# A minibinder against the SAC3/GANP/THP3 conserved domain-containing protein of *Palpitomonas bilix*

The target was the SAC3/GANP/THP3 conserved domain-containing protein from *Palpitomonas bilix*, of which the sequence below may be a single domain. All structures were computed, and every verdict on binding came from a predicted interface, not from a measurement.

Target sequence: MGTREPKNEFEFAAYRILYCTCRRDWQRLIEEMLQLSTAAKEHAAVKHALLVRKAVMTENYHKLFALYRSAPFMSSYVMDISVAEWRYKALKQSVQAFRPTVSVEFMAELLGMRTVSSAVEYLHNHGAVTKDTNGSHVVDAKASVSSITPVSLSSTLDVGQAAEEKQFFRK

Starting binder, 77 residues: GIEEKIKKLLSKIIDDPEMIEDIMIMIRNKEGVEAFIKVVEKMPGKLSKKDKNELLKLLKELKKEVEKEEKKKKKKQ

Co-folded model of the target and the binder:
């Protein structure tokens, strides 16, 4: 009886890289990176995981969530370990940087959410203030700076949104 | 400078220039350079003792520079 296919080993190497990134275990991450074979470096999941690592280390949340939405295989489920933390950091940076408002469409893209309605729900659950201005739905960044909170008003919502997003990307 | 000397030593054990550049990006912050020092200390004998000691010396010098840069950035905020 032969062993099952080693092709999954590159996929699992990518998951280990993502896990180390989420846990900020930089020593183990470097060790994993140095052990990558040439074949592993060419694998789509490994390439993606290395880009995620870079986006996290440079705090480039727009790119980070683009990578989350385009995650191959099961990589987005590993990233879920840190998505709530990353989303809040992105929200906090955006309301501090944008004045007086920022569109909910932009926030949906920045936070890596499939729909604007999911983004509005997230924003409200984290204390952001939204309003309609001449037919445009916007985050009132000035009002939101003092009201946003890192802990969701419903702790199960972020898990549900992550599962919904994965079902969308899997289709 | 320091980074070029580090890259030269890394090229003796890493064939992939993209991997070398990824490591250089990681060590431009305090947590990253500290982690890489620990990796080099544990590294199996792919690098001579002389080159390993040189690399550790350069990484410790880089760490001091990174700590200064992070301190300056915090003062400007």
């Amino acid at each position: 009886m032969g062993t099952r296919e080693p092709k999954n080993e590159f996929e699992f190497a990518a998951y280990r890289i993502l896990y180390c990134t989420c846990r900020r275990d930089w020593q183990r991450l470097i060790e994993e990176m140095l052990q990558l074979s040439t074949a592993a470096k060419e694998h789509a999941a490994v390439k993606h995981a290395l880009l995620v690592r870079k986006a996290v280390m440079t705090e480039n949340y727009h790119k980070l969530f683009a990578l989350y939405r385009s995650a191959p295989f099961m990589s987005s489920y590993v990233m879920d370990i840190s998505v709530a933390e990353w989303r809040y950091k992105a929200l906090k940076q955006s309301v501090q940087a944008f004045r007086p408002t920022v569109s909910v469409e932009f926030m949906a893209e920045l936070l890596g959410m499939r729909t604007v309605s999911s983004a509005v729900e997230y924003l409200h659950n984290h204390g952001a203030v939204t309003k309609d201005t001449n037919g445009s739905h916007v985050v009132d960044a000035k009002a939101s700076v003092s009201s946003i909170t890192p802990v969701s008003l419903s702790s199960t919502l972020d898990v549900g949104q992550a599962a919904e997003e994965k079902q969308f990307f899997r289709k | 400078g320091i980074e070029e000397k580090i890259k030269k030593l890394l090229s003796k054990i890493i064939d992939d220039p993209e991997m070398i550049e990824d490591i250089m990006i990681m060590i431009r912050n305090k947590e990253g350079v500290e982690a890489f020092i620990k990796v080099v200390e544990k590294m199996p004998g792919k690098l001579s003792k002389k080159d390993k000691n040189e690399l550790l010396k350069l990484l410790k010098e880089l760490k001091k520079e990174v700590e200064k840069e992070e301190k300056k950035k915090k003062k400007k905020q």

## The loop at position 29 and the start of helix 3

The first mutant carried N29Q and G32P and was compared with the starting design, which served as the first reference. In that design, N29, in the loop before helix 3, made only slight contact with target M57, and G32, at the start of helix 3, only brushed target I30. It was N29Q with G32P that was being evaluated, and the resulting binder was predicted to be a tighter binder of the target than the reference. Q29 now formed a side-chain hydrogen bond to the backbone of target M57, while P32 packed against target W26 and M57. Both new residues were larger than the old ones, which probably let them reach more of the target, though the two contributions cannot be separated. Q29 and P32 were carried forward into the reference.

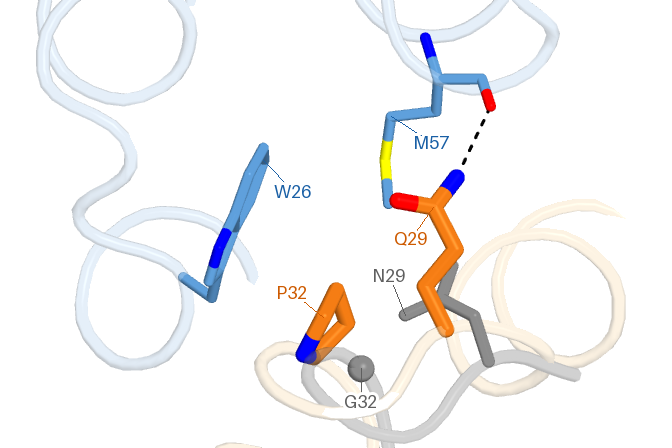
Close-up of N29Q and G32P with target W26 and M57; the old side chains are gray, the new ones orange and the target's residues blue. Dashes in these pictures mark polar contacts in a single prediction; the text goes by what most predictions agree on, which may be fewer bonds.

The next mutant combined M26Y, in helix 2, with P32I. In the reference, M26 lay against target L29, I30, M33 and M57, and P32 against target W26 and M57. The M26Y, P32I variant was predicted to show far weaker binding than the reference, which therefore stayed unchanged. Y26 touched only target M57 and T58, and I32 kept W26 but not M57. The hydrogen bond from Q29 was also lost, although binder D15 gained a salt bridge with target K41. The lost contact with target L29, I30 and M33 may explain much of the drop.

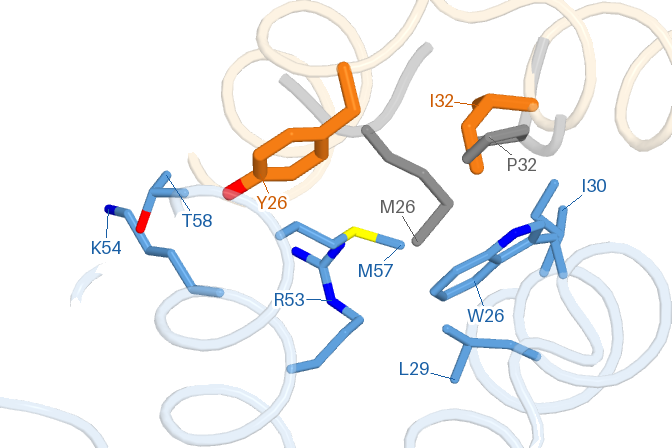
Close-up of M26Y and P32I with target W26, L29, I30, R53, K54, M57 and T58.

## Helix 2 and its acidic neighbours

D22N and E31R were then introduced together. D22, in helix 2, packed on target R53 and formed a salt bridge with it; E31, in helix 3, hydrogen-bonded to target W26. The D22N, E31R variant showed greatly reduced predicted binding to the target, and the reference was kept. The binder settled in a different pose, in which neither N22 nor R31 held a lasting contact with the target. Asparagine has no charge to pair with R53, a likely part of the loss, but the shift in pose and the second mutation prevent a firm assignment.

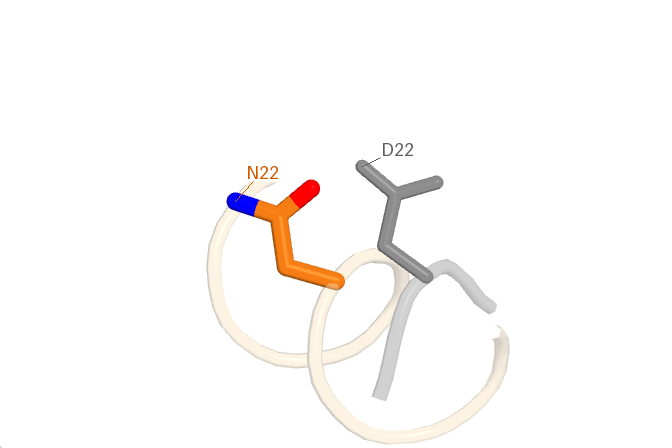
Close-up of D22N, with the old binder laid onto the new pose; no target residue is close enough to be drawn.

Another mutant paired M26T with E31L. The methionine still covered target L29, I30, M33 and M57, and the glutamate still hydrogen-bonded to target W26. With M26T and E31L in the binder, the modelled complex was expected to be much less stable, and the mutations were dropped. No reliable placement emerged, so the contacts of T26 and L31 cannot be described. Threonine is smaller than methionine and offers less nonpolar surface, which may have contributed.

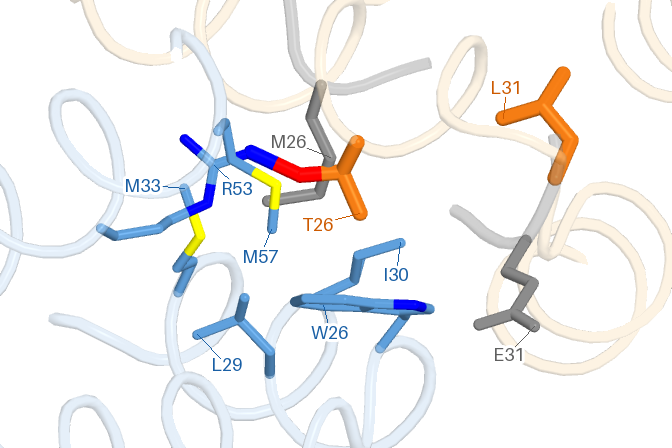
Close-up of M26T and E31L with target W26, L29, I30, M33, R53 and M57.

Q29S was next combined with A35M. Q29 supplied the side-chain hydrogen bond to the backbone of target M57, and A35, in helix 3, packed on target W26 and Q27. Compared to the reference, this binder was predicted to grip the target far less firmly, so Q29 and A35 were retained. The model gave no dependable position for either new side chain. Methionine is much bulkier than alanine and may have fitted poorly beside W26 and Q27, but the shorter serine could equally have mattered.

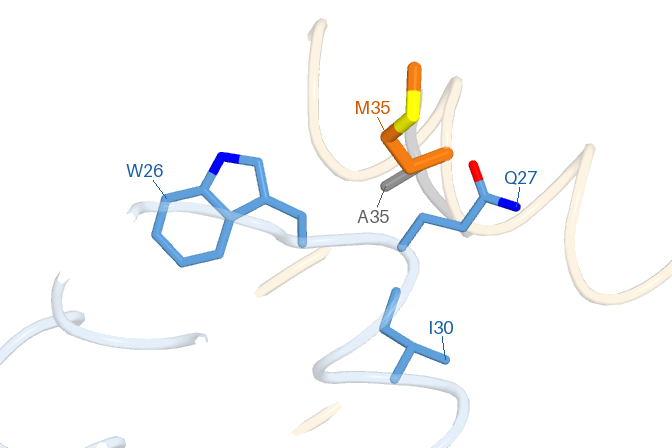
Close-up of A35M with target W26, Q27 and I30.

## Position 16, position 23 and the aromatic residue of helix 3

In the following mutant, tryptophan was placed at two positions, D16W and F36W. D16, in the loop before helix 2, formed a salt bridge with target K41, and F36, in helix 3, packed on target I30. It was D16W with F36W that was being evaluated, and the resulting binder was predicted to be a looser binder of the target than the reference, which stood. The contacts themselves had grown: W16 lay on target K41 and L50, W36 on target I30 and L34, and binder M26 now also reached target W26. Tryptophan is uncharged, so the lost salt bridge with K41 is one plausible cost.

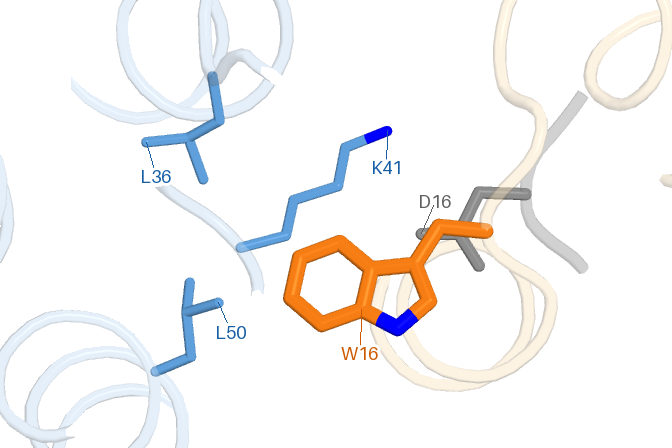
Close-up of D16W with target L36, K41 and L50.

I23L and F36Y formed the next pair. I23, in helix 2, made slight contact with target L34, and F36 packed on target I30. The I23L, F36Y variant was predicted to show weaker binding than the reference, and neither mutation was kept. L23 packed on target M33, and Y36 stayed on I30. Binder M19 gained contact with target K41, and I25 with target K54. D22, however, lost its packing and salt bridge with target R53, keeping only a hydrogen bond from its own backbone. That lost charge pairing may have outweighed the gains.

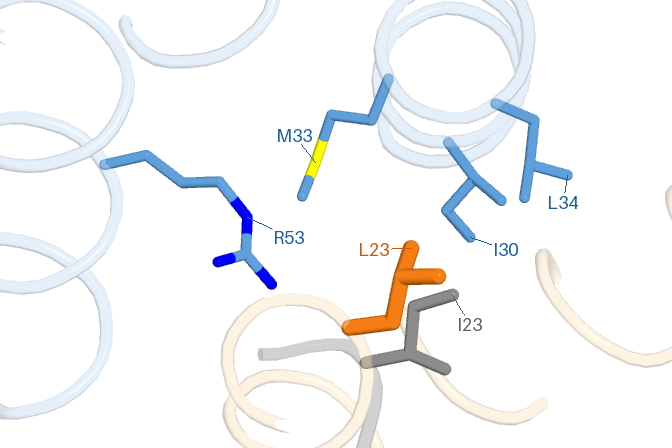
Close-up of I23L with target I30, M33, L34 and R53.

## The face of helix 3

E31K was tested together with V39Q. E31 hydrogen-bonded to target W26, and V39 packed on target Q27, I30 and E31. The E31K, V39Q variant showed strongly reduced predicted binding to the target, leaving the reference in place. The new side chains had no trustworthy position from which to read contacts. Glutamine is more polar than valine and probably a poorer partner for I30, though the charge reversal at position 31 may have done as much harm.

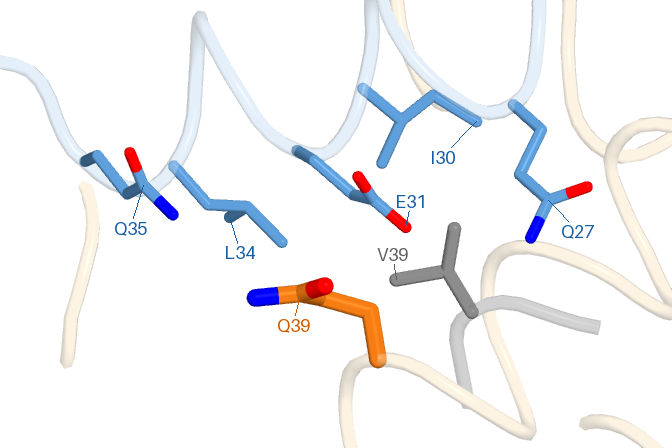
Close-up of V39Q with target Q27, I30, E31, L34 and Q35.

Q29N, a return to the starting residue, was then paired with F36R. At this stage Q29 held the backbone of target M57 through its side chain, and F36 covered target I30. With Q29N and F36R in the binder, the modelled complex was expected to be much less stable, and the reference did not change. The binding pose was too uncertain to assign contacts. Arginine's charge was probably ill suited to the nonpolar I30.

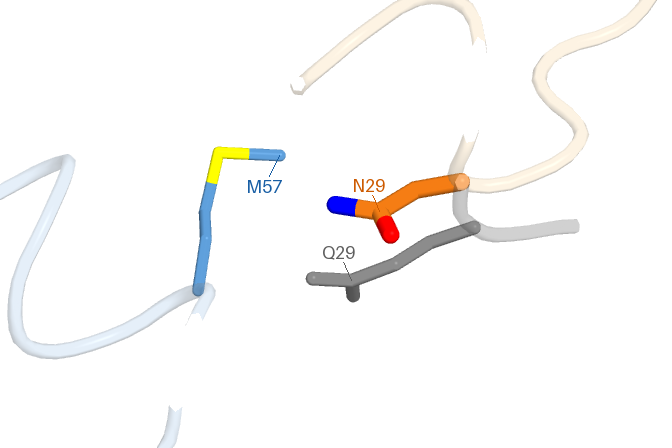
Close-up of Q29N with target M57.

Two leucines, A35L and F36L, were introduced side by side. A35 packed on target W26 and Q27, and F36 on target I30. Compared to the reference, the double mutant was predicted to grip the target far less firmly, and it was set aside. Again the model offered no firm arrangement of the new residues. Leucine is larger than alanine, so crowding at position 35 is possible, but the loss of the aromatic ring at position 36 cannot be excluded.

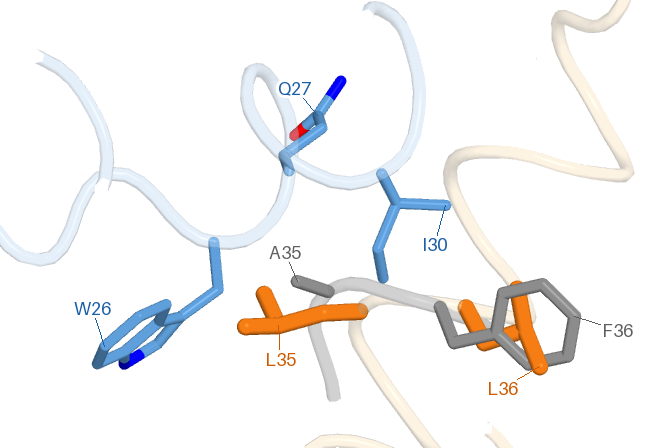
Close-up of A35L and F36L with target W26, Q27 and I30.

## The loops and helix 2 revisited

Q29H was combined with E69A, a mutation in helix 4. Q29 hydrogen-bonded to the backbone of target M57, whereas E69 had no steady contact with the target. It was Q29H with E69A that was being evaluated, and the resulting binder was predicted to be about as tight a binder of the target as the reference, which was retained. H29 packed on M57, A69 remained without steady contact, and binder I25 gained packing on target K54. Continued contact with M57 may have made up for the lost hydrogen bond.

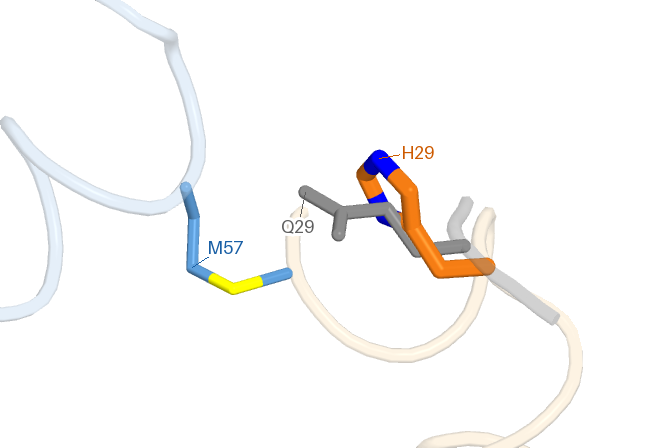
Close-up of Q29H with target M57.

D16E and M26S came next. D16 formed its salt bridge with target K41, and M26 packed on target L29, I30, M33 and M57. The D16E, M26S variant was predicted to show far weaker binding than the reference, and both original residues stayed. E16 packed on K41 without the salt bridge, and S26 hydrogen-bonded to target R53. Binder D22 lost its packing on R53 but gained a backbone hydrogen bond to it, and I25 packed on target K54. Serine is small and polar, so its one hydrogen bond probably did not replace methionine's broad nonpolar contact.

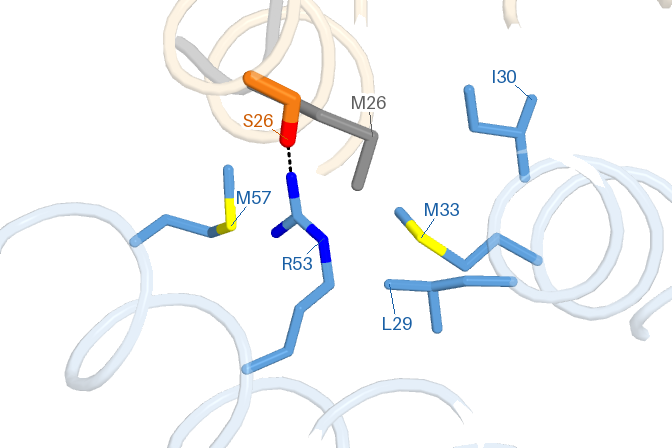
Close-up of M26S with target L29, I30, M33, R53 and M57.

M19D and E31D were made together. M19, in helix 2, packed on target M33, and E31 hydrogen-bonded to target W26. The M19D, E31D variant showed essentially unchanged predicted binding to the target, and the reference was kept. D19 formed a salt bridge with target K41, while D31 was left with only marginal contact with W26. The new charge pairing may have balanced the contacts given up.

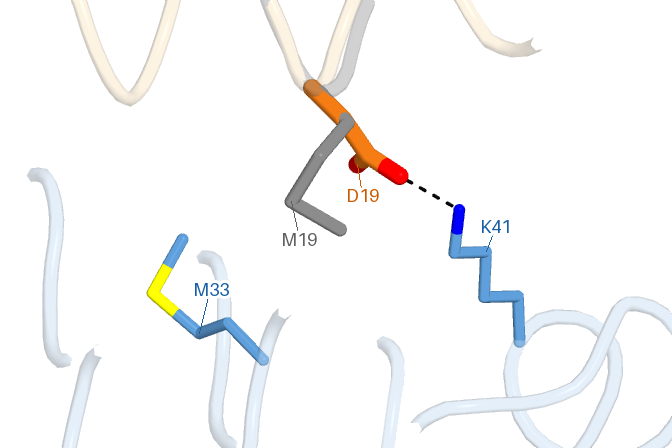
Close-up of M19D with target M33 and K41.

I25E was paired with L62F, in helix 4. I25, in helix 2, made slight contact with target K54 and T58, and L62 had no steady contact. With I25E and L62F in the binder, the modelled complex was expected to be more stable, and both mutations entered the reference. E25 formed a salt bridge with target R53 and packed on T58; F62 still made no steady contact. Binder I23 now packed on target L34, although D22 no longer packed on R53. The added negative charge near R53 probably helped, while any part played by F62 is not visible in the contacts.

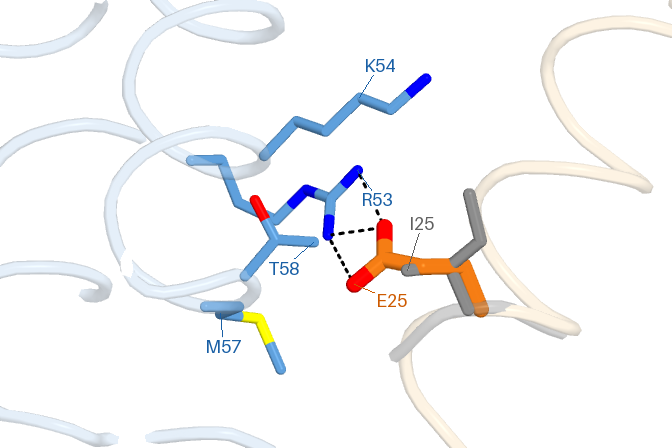
Close-up of I25E with target R53, K54, M57 and T58.

M26Y was then tested again, this time with K38T. M26 packed on target L29, I30, M33, R53 and M57, and K38, in helix 3, on target Q27. Compared to the reference, this mutant was predicted to grip the target about as firmly, and the reference remained as it was. Y26 packed on target W26, L29, I30 and M57, and its side chain hydrogen-bonded to the backbone of W26. T38 scarcely met Q27. Binder I14 and I23 lost their packing on target L34, and K42 its salt bridge with target E31. Tyrosine's aromatic ring and polar hydroxyl may have offset these losses.

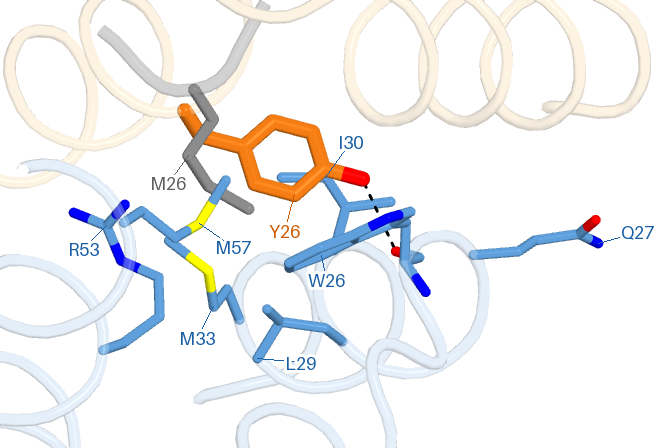
Close-up of M26Y with target W26, Q27, L29, I30, M33, R53 and M57.

## The complete interface

The overall best design was therefore the reference carrying N29Q, G32P, I25E and L62F. It was predicted to bind far better than the starting design, with a confidently modelled interface.

Best binder: GIEEKIKKLLSKIIDDPEMIEDIMEMIRQKEPVEAFIKVVEKMPGKLSKKDKNELLKLLKEFKKEVEKEEKKKKKKQ

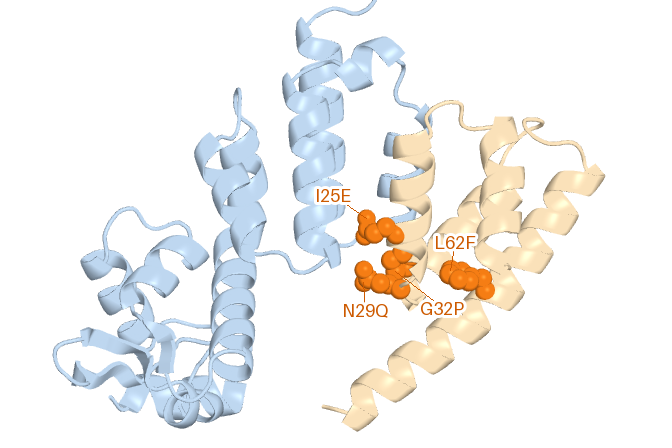
The whole final complex, with the target pale blue, the binder pale orange and the side chains that differ from the start shown as orange spheres.

## What this target wants from a binder

The predictions favored a broad nonpolar side chain at position 26, against target L29, I30 and M57. Methionine served throughout, and tyrosine matched it in one pairing but not in another; the mutants with threonine or serine fared much worse. Around this centre, they favored valine at 39 and phenylalanine at 36. Every replacement of F36 accompanied a loss, smaller with tryptophan or tyrosine than with arginine or leucine. Alanine was favored at 35, where both larger residues appeared in much weaker mutants.

Acidic residues suited the basic edge of the site: D16 facing target K41, and D22 and E25 facing target R53. Position 19 accepted either methionine or aspartate. At position 31, glutamate was favored and aspartate tolerated, whereas lysine, arginine and leucine all accompanied large losses.

At position 29, glutamine or histidine kept contact with target M57, and proline at 32 covered W26 and M57. What the predictions advise against is small or polar residues at 26, bulk at 35, and loss of negative charge at 16 or 22. Because all these mutations were tested in pairs, each preference remains an inference rather than an isolated effect.